The target is a NIPSNAP family protein from Actinomycetes.

Target sequence: MITCVVDYTIDAAKVAEFERFAQRWIELVNEHGGTHHGYFLPSEGASDKALALFSFPSLAAYEEYRQLFGVHPDFVAADKIRDDSGCVLRYERSFMRPLLPD

Starting nanobody (VHH), numbered sequentially along the chain: QVQLVESGGGLVQTGDSLRLSCAASGRTFSINPMGWFRQAPGKERELVAAIAGSGRVAYYADFAKGRFTISRDNAKNMLYLRMSSLKPEDTAVYYCAANDPGRYLADPDDADYWGQGTQVTVSS

The two are predicted to dock like this:
Amino acid sequence: MITCVVDYTIDAAKVAEFERFAQRWIELVNEHGGTHHGYFLPSEGASDKALALFSFPSLAAYEEYRQLFGVHPDFVAADKIRDDSGCVLRYERSFMRPLLPD
Amino acid sequence: QVQLVESGGGLVQTGDSLRLSCAASGRTFSINPMGWFRQAPGKERELVAAIAGSGRVAYYADFAKGRFTISRDNAKNMLYLRMSSLKPEDTAVYYCAANDPGRYLADPDDADYWGQGTQVTVSS
């Protein structure tokens, strides 16, 4: 089990667009072999930071999943939410070993 | 500089099989998605199938599932479409397409490179 942590810097004026992007990606991860643990949006503190966590059985499983992004229409449409709005300014991925509560 | 050349089209009967080929030149596409589109007279181009750079992950339109197989040979810079159980509705010009990295092949408005097309005609 490997967990991908995505650290986003978003446009604080476009949180609603980012939420639509996030909801689609929760669904896509869950539909295509992953387990999404949720998006965490700005509340108190920084107005432009968000976090997403999702897991796959292995890095190999994640790599296979990544191959869908440019070819599957649902993934293309989900990326267009971000690209058309400009809601994501940058992001960073980290792959971590999960230690989750029972 | 980049060139995509389709071949293998022709006139066939309902129920026949046909294999389309697309030769890519001018660069290596081994990391780029590639795909097949088709356009019947009076209709918009539509995605038939797309395949990731690795050749291990593919998407098929609903009409193609179970009848068509997309594949690629990265060593030869070739893309293939094997079509079986062909129907008159499959009559169209079939186009090979590819993108530069970071573009969306599944959106025909985003495809960077197109072949000239090969005609497939399926008679009753």

All structures and binding changes here come from a computational model that assesses predicted interfaces; none is measured.

Trial 1 makes Y104W in the binder's CDR3, and the variant underperforms the starting design in silico. Tryptophan keeps the position aromatic but enlarges the ring and removes the hydroxyl. Neither design can be placed reliably on the target, so no contact accounts for the difference. The starting design remains the parent sequence, on which the next mutation is made.

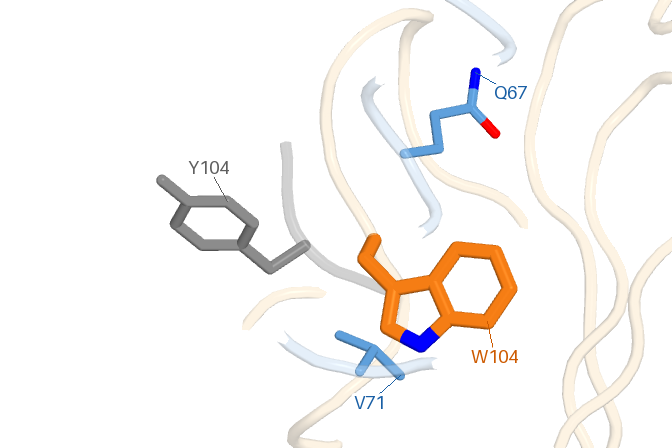
Y104W near target Gln67 and Val71, with the old binder laid onto the new pose, the old side chain gray, the new one orange and target residues blue. These views use one predicted model apiece and draw its polar contacts as dashes; the text follows the consensus of the predictions, so the two can differ.

Trial 2 tests F29S in CDR1, and predicted binding is weaker. A phenylalanine here often supports the CDR1 loop of a nanobody, so a small polar serine may loosen it. That is only an inference, since the binding mode is uncertain both before and after. Phe29 stays.

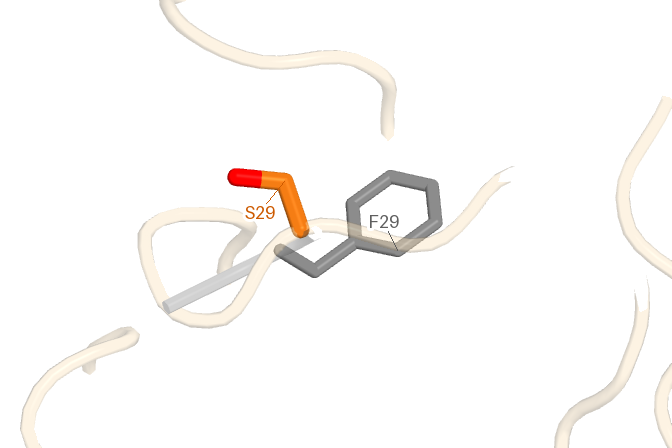
F29S, with no target residue close enough to be drawn.

In trial 3, the CDR2 mutation Y59P is predicted to be deleterious. Proline removes both an aromatic surface and a backbone hydrogen-bond donor, and it restricts the chain's shape. Any of these could matter, but there is no dependable complex in which to tell them apart. The parent sequence keeps Tyr59.

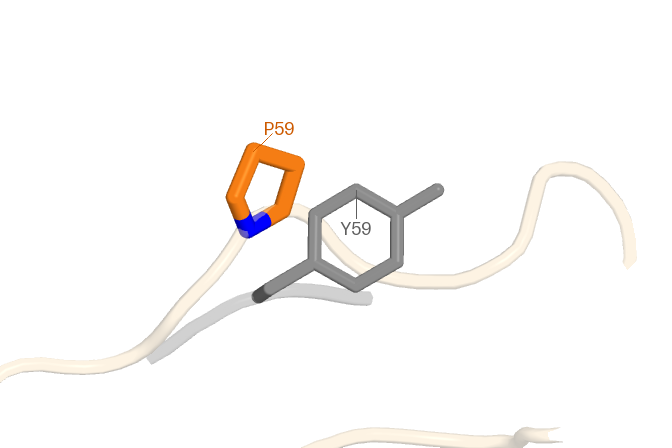
Y59P, with the old binder laid onto the new pose and no target residue near enough to show.

Trial 4 returns to CDR3 with Y104R, which is predicted to be roughly neutral. Exchanging an aromatic ring for a flexible, positively charged side chain leaves the binder without a settled position on the target. The tie therefore says little about what a formed interface would need here, and the mutation is not carried forward.

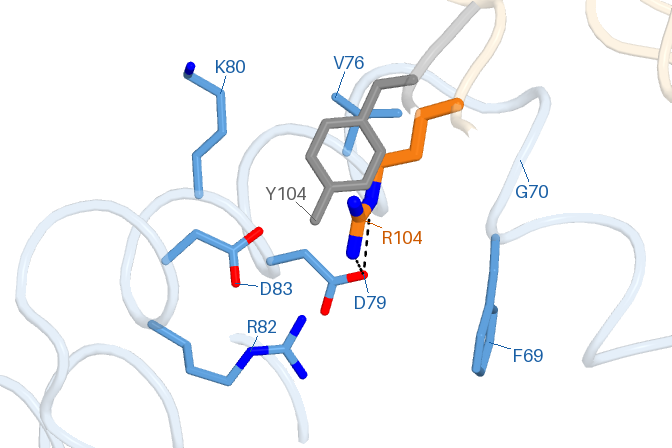
Y104R with nearby target residues, including Gly70, Val76, Asp79, Lys80 and Asp83.

Trial 5 combines N32G in CDR1 with I51Y and R56Y in CDR2, and predicted binding is far stronger. A credible pose now appears where the parent sequence had none. Binder Tyr56 makes a backbone hydrogen bond to Gln67 on a target helix, binder Tyr51 just grazes Val71 in the adjoining target loop, and Gly32 has no consistent partner.

Removing the arginine's charge or changing the shapes of the CDR loops may let the binder settle against this surface, but no single mutation can be credited. All three enter the parent sequence.

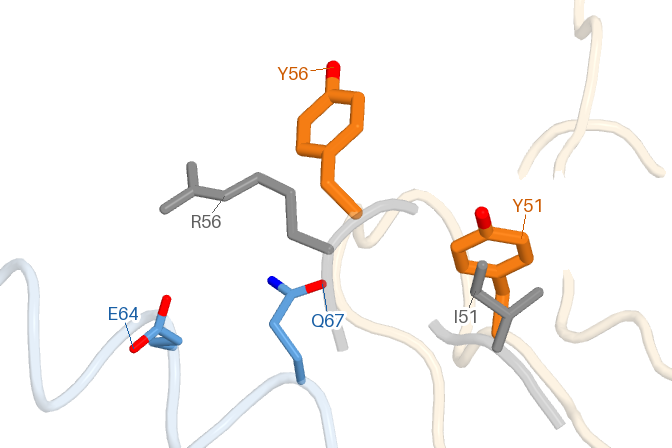
R56Y and I51Y with target Glu64 and Gln67.

Trial 6 makes Y56G in CDR2, and the modelled interaction gets stronger. Gly56 preserves the backbone hydrogen bond to target Gln67, so that bond does not need the tyrosine ring. Next door, binder Val57 gains packing against target Leu68. In this context, glycine's flexibility may let the loop bring those hydrophobic side chains together. Gly56 is carried forward.

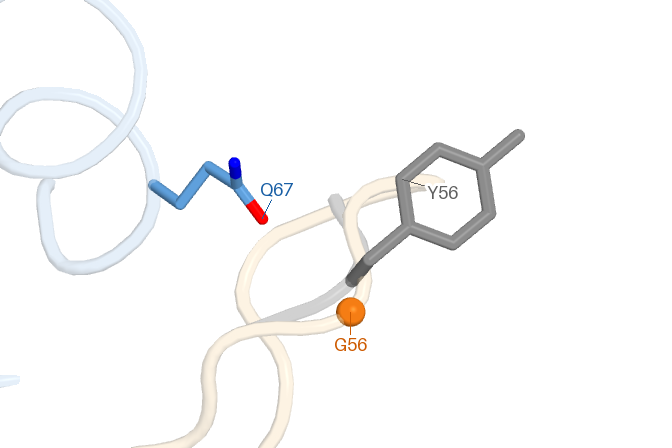
Y56G beside target Gln67.

Trial 7 brings together P33Y in CDR1, Y51G in CDR2 and R103I in CDR3, and it underperforms in silico by a wide margin. In the parent sequence, Pro33 and Tyr51 only brush target Val71, and Arg103 lightly meets target Gly70. The variant has no reliable pose. Such marginal contacts do not explain so large a loss; altered loop shapes might, though the three effects cannot be separated. None of the mutations is kept.

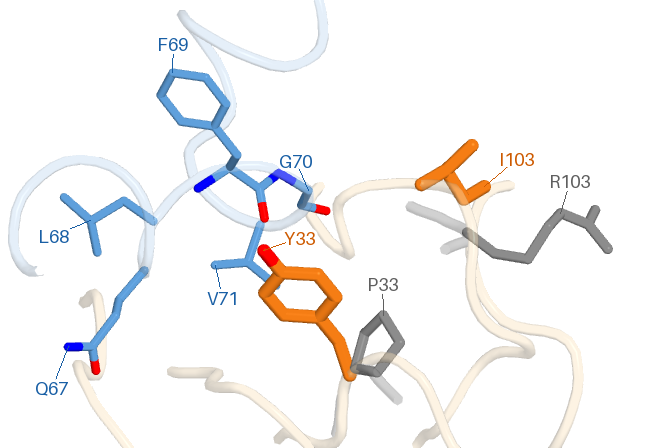
P33Y and R103I laid onto the earlier design's pose, alongside target residues Gln67 through Val71.

With Y59M in CDR2, trial 8 gives much weaker predicted binding. Binder Tyr59 lies against Val71, His72 and Pro73 of the target loop, whereas the methionine variant cannot be positioned with confidence. Methionine is hydrophobic but lacks a broad, rigid face, which suggests that this patch, with its histidine and proline rings, suits an aromatic partner. Tyr59 is retained.

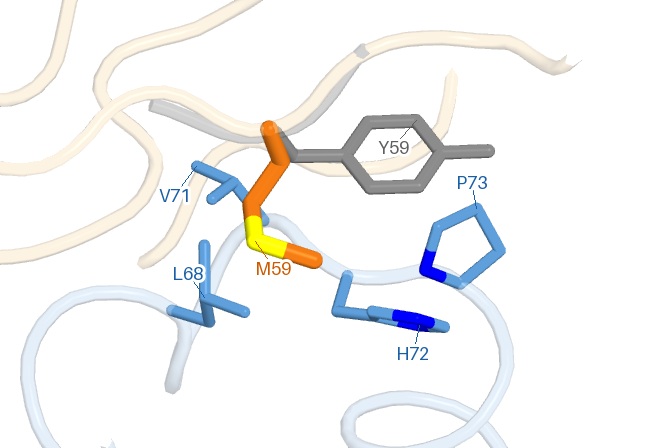
Y59M laid onto the earlier design's pose, with target Leu68, Val71, His72 and Pro73.

Trial 9 introduces D110E in CDR3, a mutation predicted to be strongly deleterious. Binder Asp110 forms a salt bridge with Lys80 on a target helix. Glutamate carries the same charge, yet the binding mode becomes uncertain. Its extra methylene may misplace the carboxylate or disturb the conformation of CDR3, so negative charge alone appears insufficient. The parent sequence is unchanged.

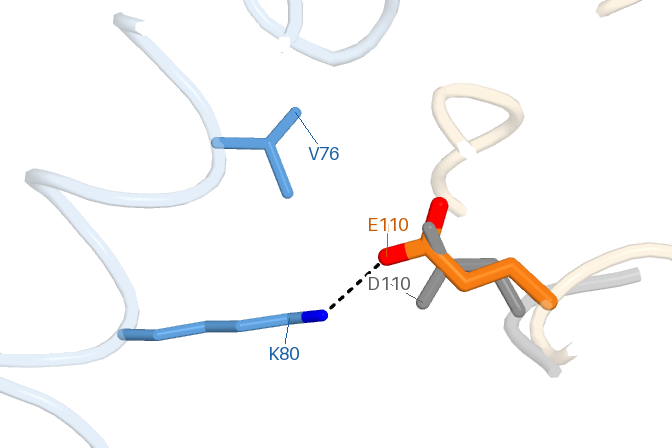
D110E near target Val76 and Lys80.

Trial 10 joins A52S in CDR2 with L105F and P108A in CDR3, and the modelled interaction gets much weaker. Beforehand, binder Ala52 rests on target Val71, the backbone of binder Leu105 hydrogen-bonds to the backbone of target Gly70, and Pro108 makes no persistent contact. Afterward, no pose is trustworthy.

Serine may put a hydroxyl against a nonpolar surface, phenylalanine may crowd the backbone pairing, and losing proline may relax CDR3. The trial isolates none of these possibilities, and the set is discarded.

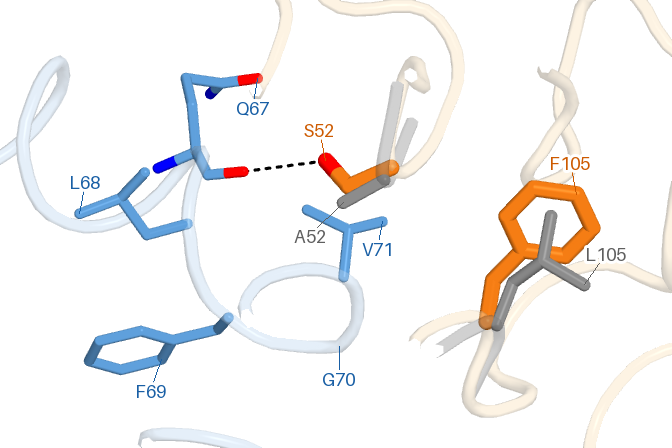
A52S and L105F with the target segment from Gln67 to Val71.

In trial 11, P33R in CDR1 greatly underperforms the parent sequence in silico. Binder Pro33 has only a glancing contact with target Val71, but with arginine the complex is no longer well defined. Both large replacements tried here, tyrosine in combination and now arginine alone, accompany a large loss. Proline may be valuable for its compactness or for the way it shapes the loop, and it stays.

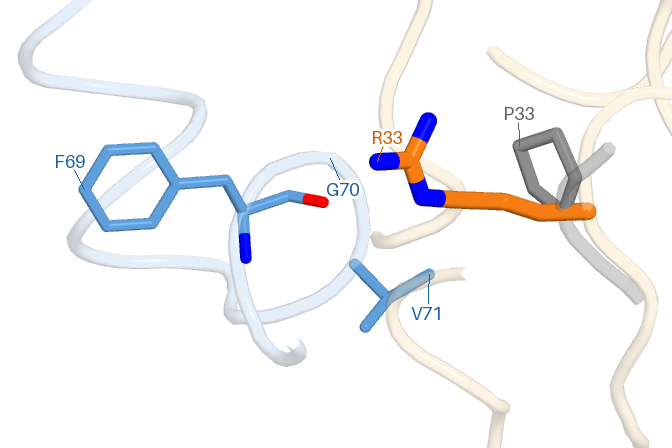
P33R laid onto the earlier design's pose, near target Phe69, Gly70 and Val71.

Trial 12 makes A50G in CDR2, and predicted binding is far weaker. Binder Ala50 sits against target Val71; with glycine, the model finds no convincing placement. Deleting the methyl group probably leaves a gap beside the valine, and may also make the supporting strand too flexible. Ala50 remains in the parent sequence.

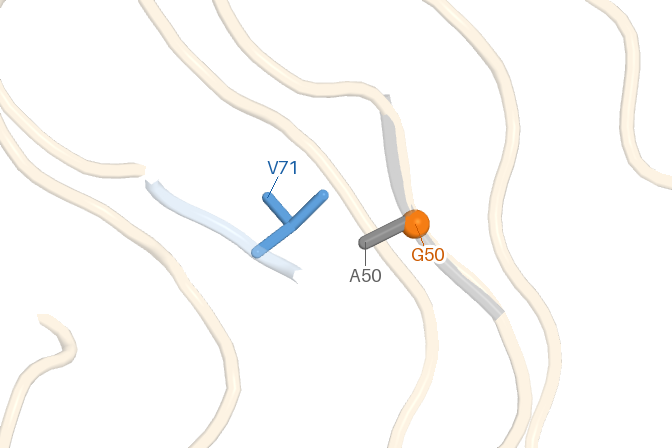
A50G laid onto the earlier design's pose, beside target Val71.

Trial 13 combines G56Y and V57K in CDR2 with N99S in CDR3, and the variant outperforms the parent sequence in silico. Tyr56 retains the backbone hydrogen bond that Gly56 makes to target Gln67, while adding packing against that residue and a hydrogen bond to target Glu64. Lys57 lies along target Gln67 and Leu68, as Val57 does. It lacks the valine's backbone hydrogen bond to Gln67, but reaches Glu64 to pack against it and form a salt bridge. Neither Asn99 nor Ser99 holds a steady contact with the target.

Lysine plausibly suits this helix because its hydrocarbon stem can cover the leucine while its charged tip meets the glutamate. Glycine is preferred to tyrosine at position 56 in trial 6, so the ring's value may depend on its neighbour, or the other mutations may outweigh its cost. All three mutations are carried forward, with the credit undivided.

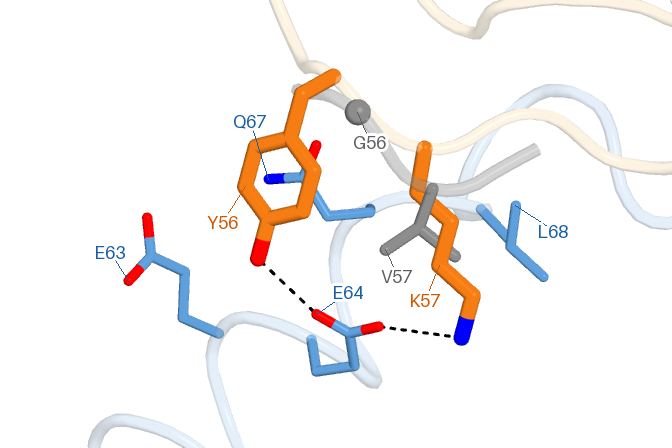
V57K and G56Y with target Glu63, Glu64, Gln67 and Leu68.

Trial 14 tests A52V and K57T in CDR2 with L105H in CDR3, a combination predicted to be highly deleterious. The parent sequence has Ala52 against target Val71, Lys57 across target Glu64, Gln67 and Leu68, and Leu105 paired through its backbone with target Gly70. The variant's placement is unresolved.

Threonine cannot supply the salt bridge to Glu64, valine may be too bulky for the alanine's space, and histidine may shift the backbone pairing. Positions 52 and 105 again change together, so their separate tolerances remain unknown. The mutations are dropped.

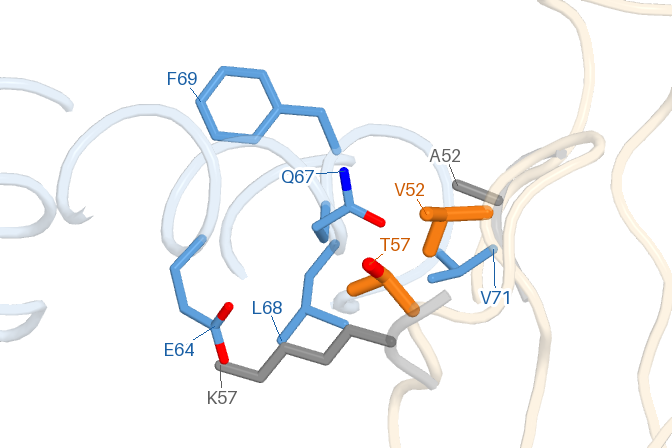
K57T and A52V laid onto the earlier design's pose, with target Glu64, Gln67, Leu68, Phe69 and Val71.

In trial 15, A106N in CDR3 makes the modelled interaction much weaker. Binder Ala106 nestles against target Pro73 and Val76, and the asparagine variant lacks a dependable pose. A larger, polar amide is probably hard to accommodate on this nonpolar patch, where it would shed water with little hydrogen bonding in return. Ala106 is kept.

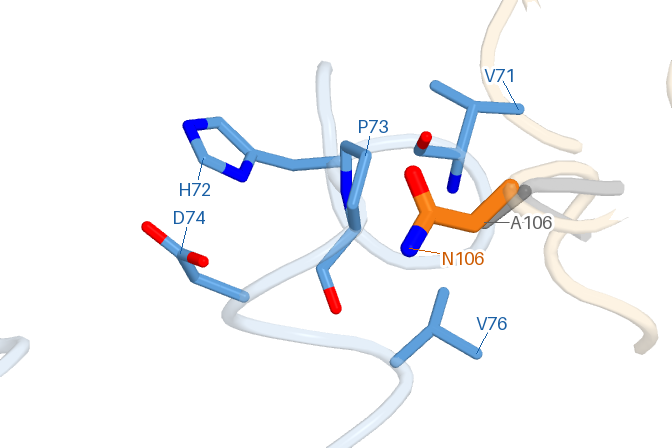
A106N laid onto the earlier design's pose, with target Val71, His72, Pro73, Asp74 and Val76.

Trial 16 introduces A58I in CDR2 and underperforms badly in silico. Binder Ala58 only skims target Leu68, and isoleucine leaves the binding mode in doubt. The light original contact does not explain the size of the loss. A bulky, branched side chain might displace the neighbouring Lys57 and Tyr59, both of which engage the target. The parent sequence keeps alanine.

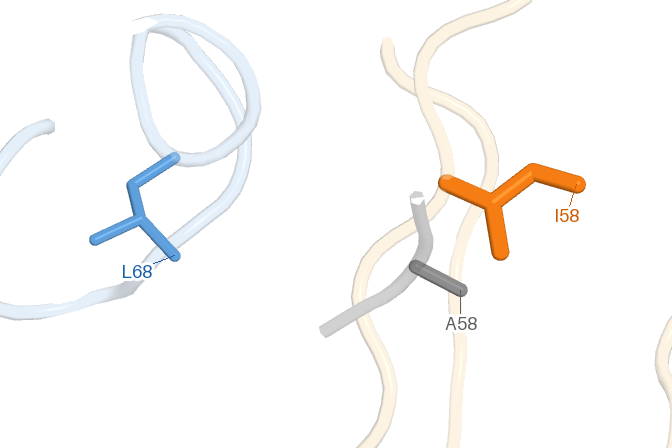
A58I near target Leu68.

Trial 17 makes Y59E in CDR2 with Y104I and D110N in CDR3, and predicted binding is far weaker. In the parent sequence, Tyr59 covers target His72 and Pro73. Tyr104 lies against target Gly70, Val76 and Lys80 and hydrogen-bonds to Asp83, while Asp110 forms the salt bridge with Lys80. No reliable complex emerges for the variant.

The mutations remove both aromatic rings and the charge that pairs with the lysine, which plausibly weakens several anchors at once. Their individual costs are unknown, and none is adopted.

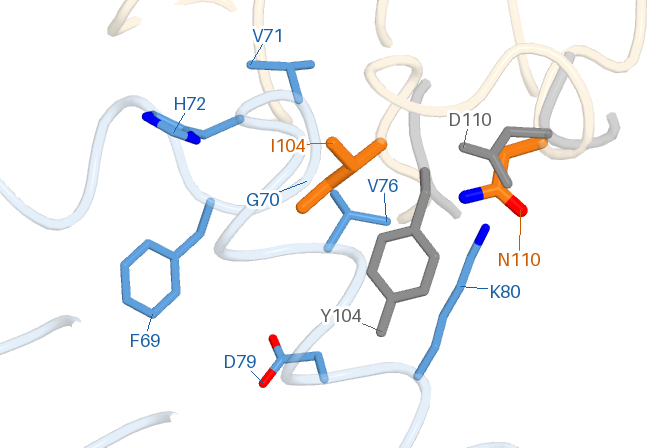
Y104I and D110N laid onto the earlier design's pose, with target residues including Gly70, Val76, Asp79 and Lys80.

The best design overall comes from trial 13 and differs from the start by N32G, I51Y, R56Y, V57K and N99S. It far outperforms the starting nanobody in silico, and its interface is predicted with moderate confidence.

Final sequence: QVQLVESGGGLVQTGDSLRLSCAASGRTFSIGPMGWFRQAPGKERELVAAYAGSGYKAYYADFAKGRFTISRDNAKNMLYLRMSSLKPEDTAVYYCAASDPGRYLADPDDADYWGQGTQVTVSS

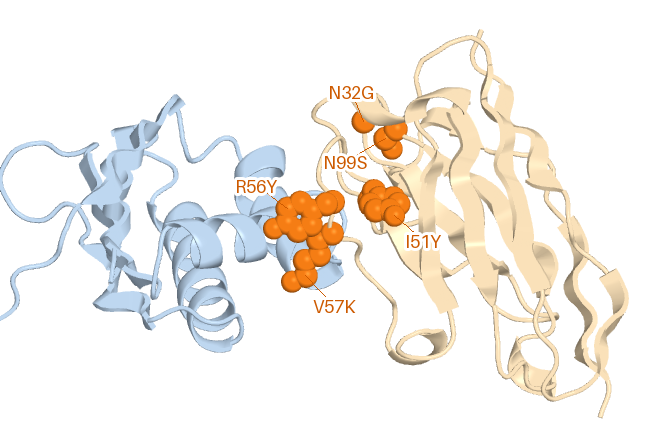
The whole final complex, with the target pale blue, the binder pale orange and side chains that differ from the start as orange spheres.

For this target, the predictions favor a binder that fits closely around the loop from Phe69 to His72 and makes polar contacts with the helices on either side. At the center they favor small nonpolar side chains: binder Ala50 and Ala52 against target Val71, and binder Ala106 against target Pro73 and Val76. Binder Tyr59 supplies an aromatic face for target His72 and Pro73, with framework Leu47 also meeting Pro73. The backbone of binder Leu105 pairs with that of target Gly70.

On one flank, the favored arrangement has binder Tyr56 and a long, positive Lys57 engaging target Glu64 and Gln67, with the lysine also covering Leu68. That pair is supported only as part of a combined change, and glycine also serves at position 56. On the other flank, binder Tyr104 offers a ring for packing and a hydrogen bond to target Asp83, while the short acidic Asp110 pairs with target Lys80.

The single mutations point most clearly to what the predictions disfavor: trimming Ala50 to glycine, placing a polar amide at 106, adding bulk at 33 or 58, losing the ring at 59, and lengthening the acid at 110. Even positions that hardly touch the target can matter, and preserving charge or hydrophobicity does not ensure that predicted binding survives a change of shape.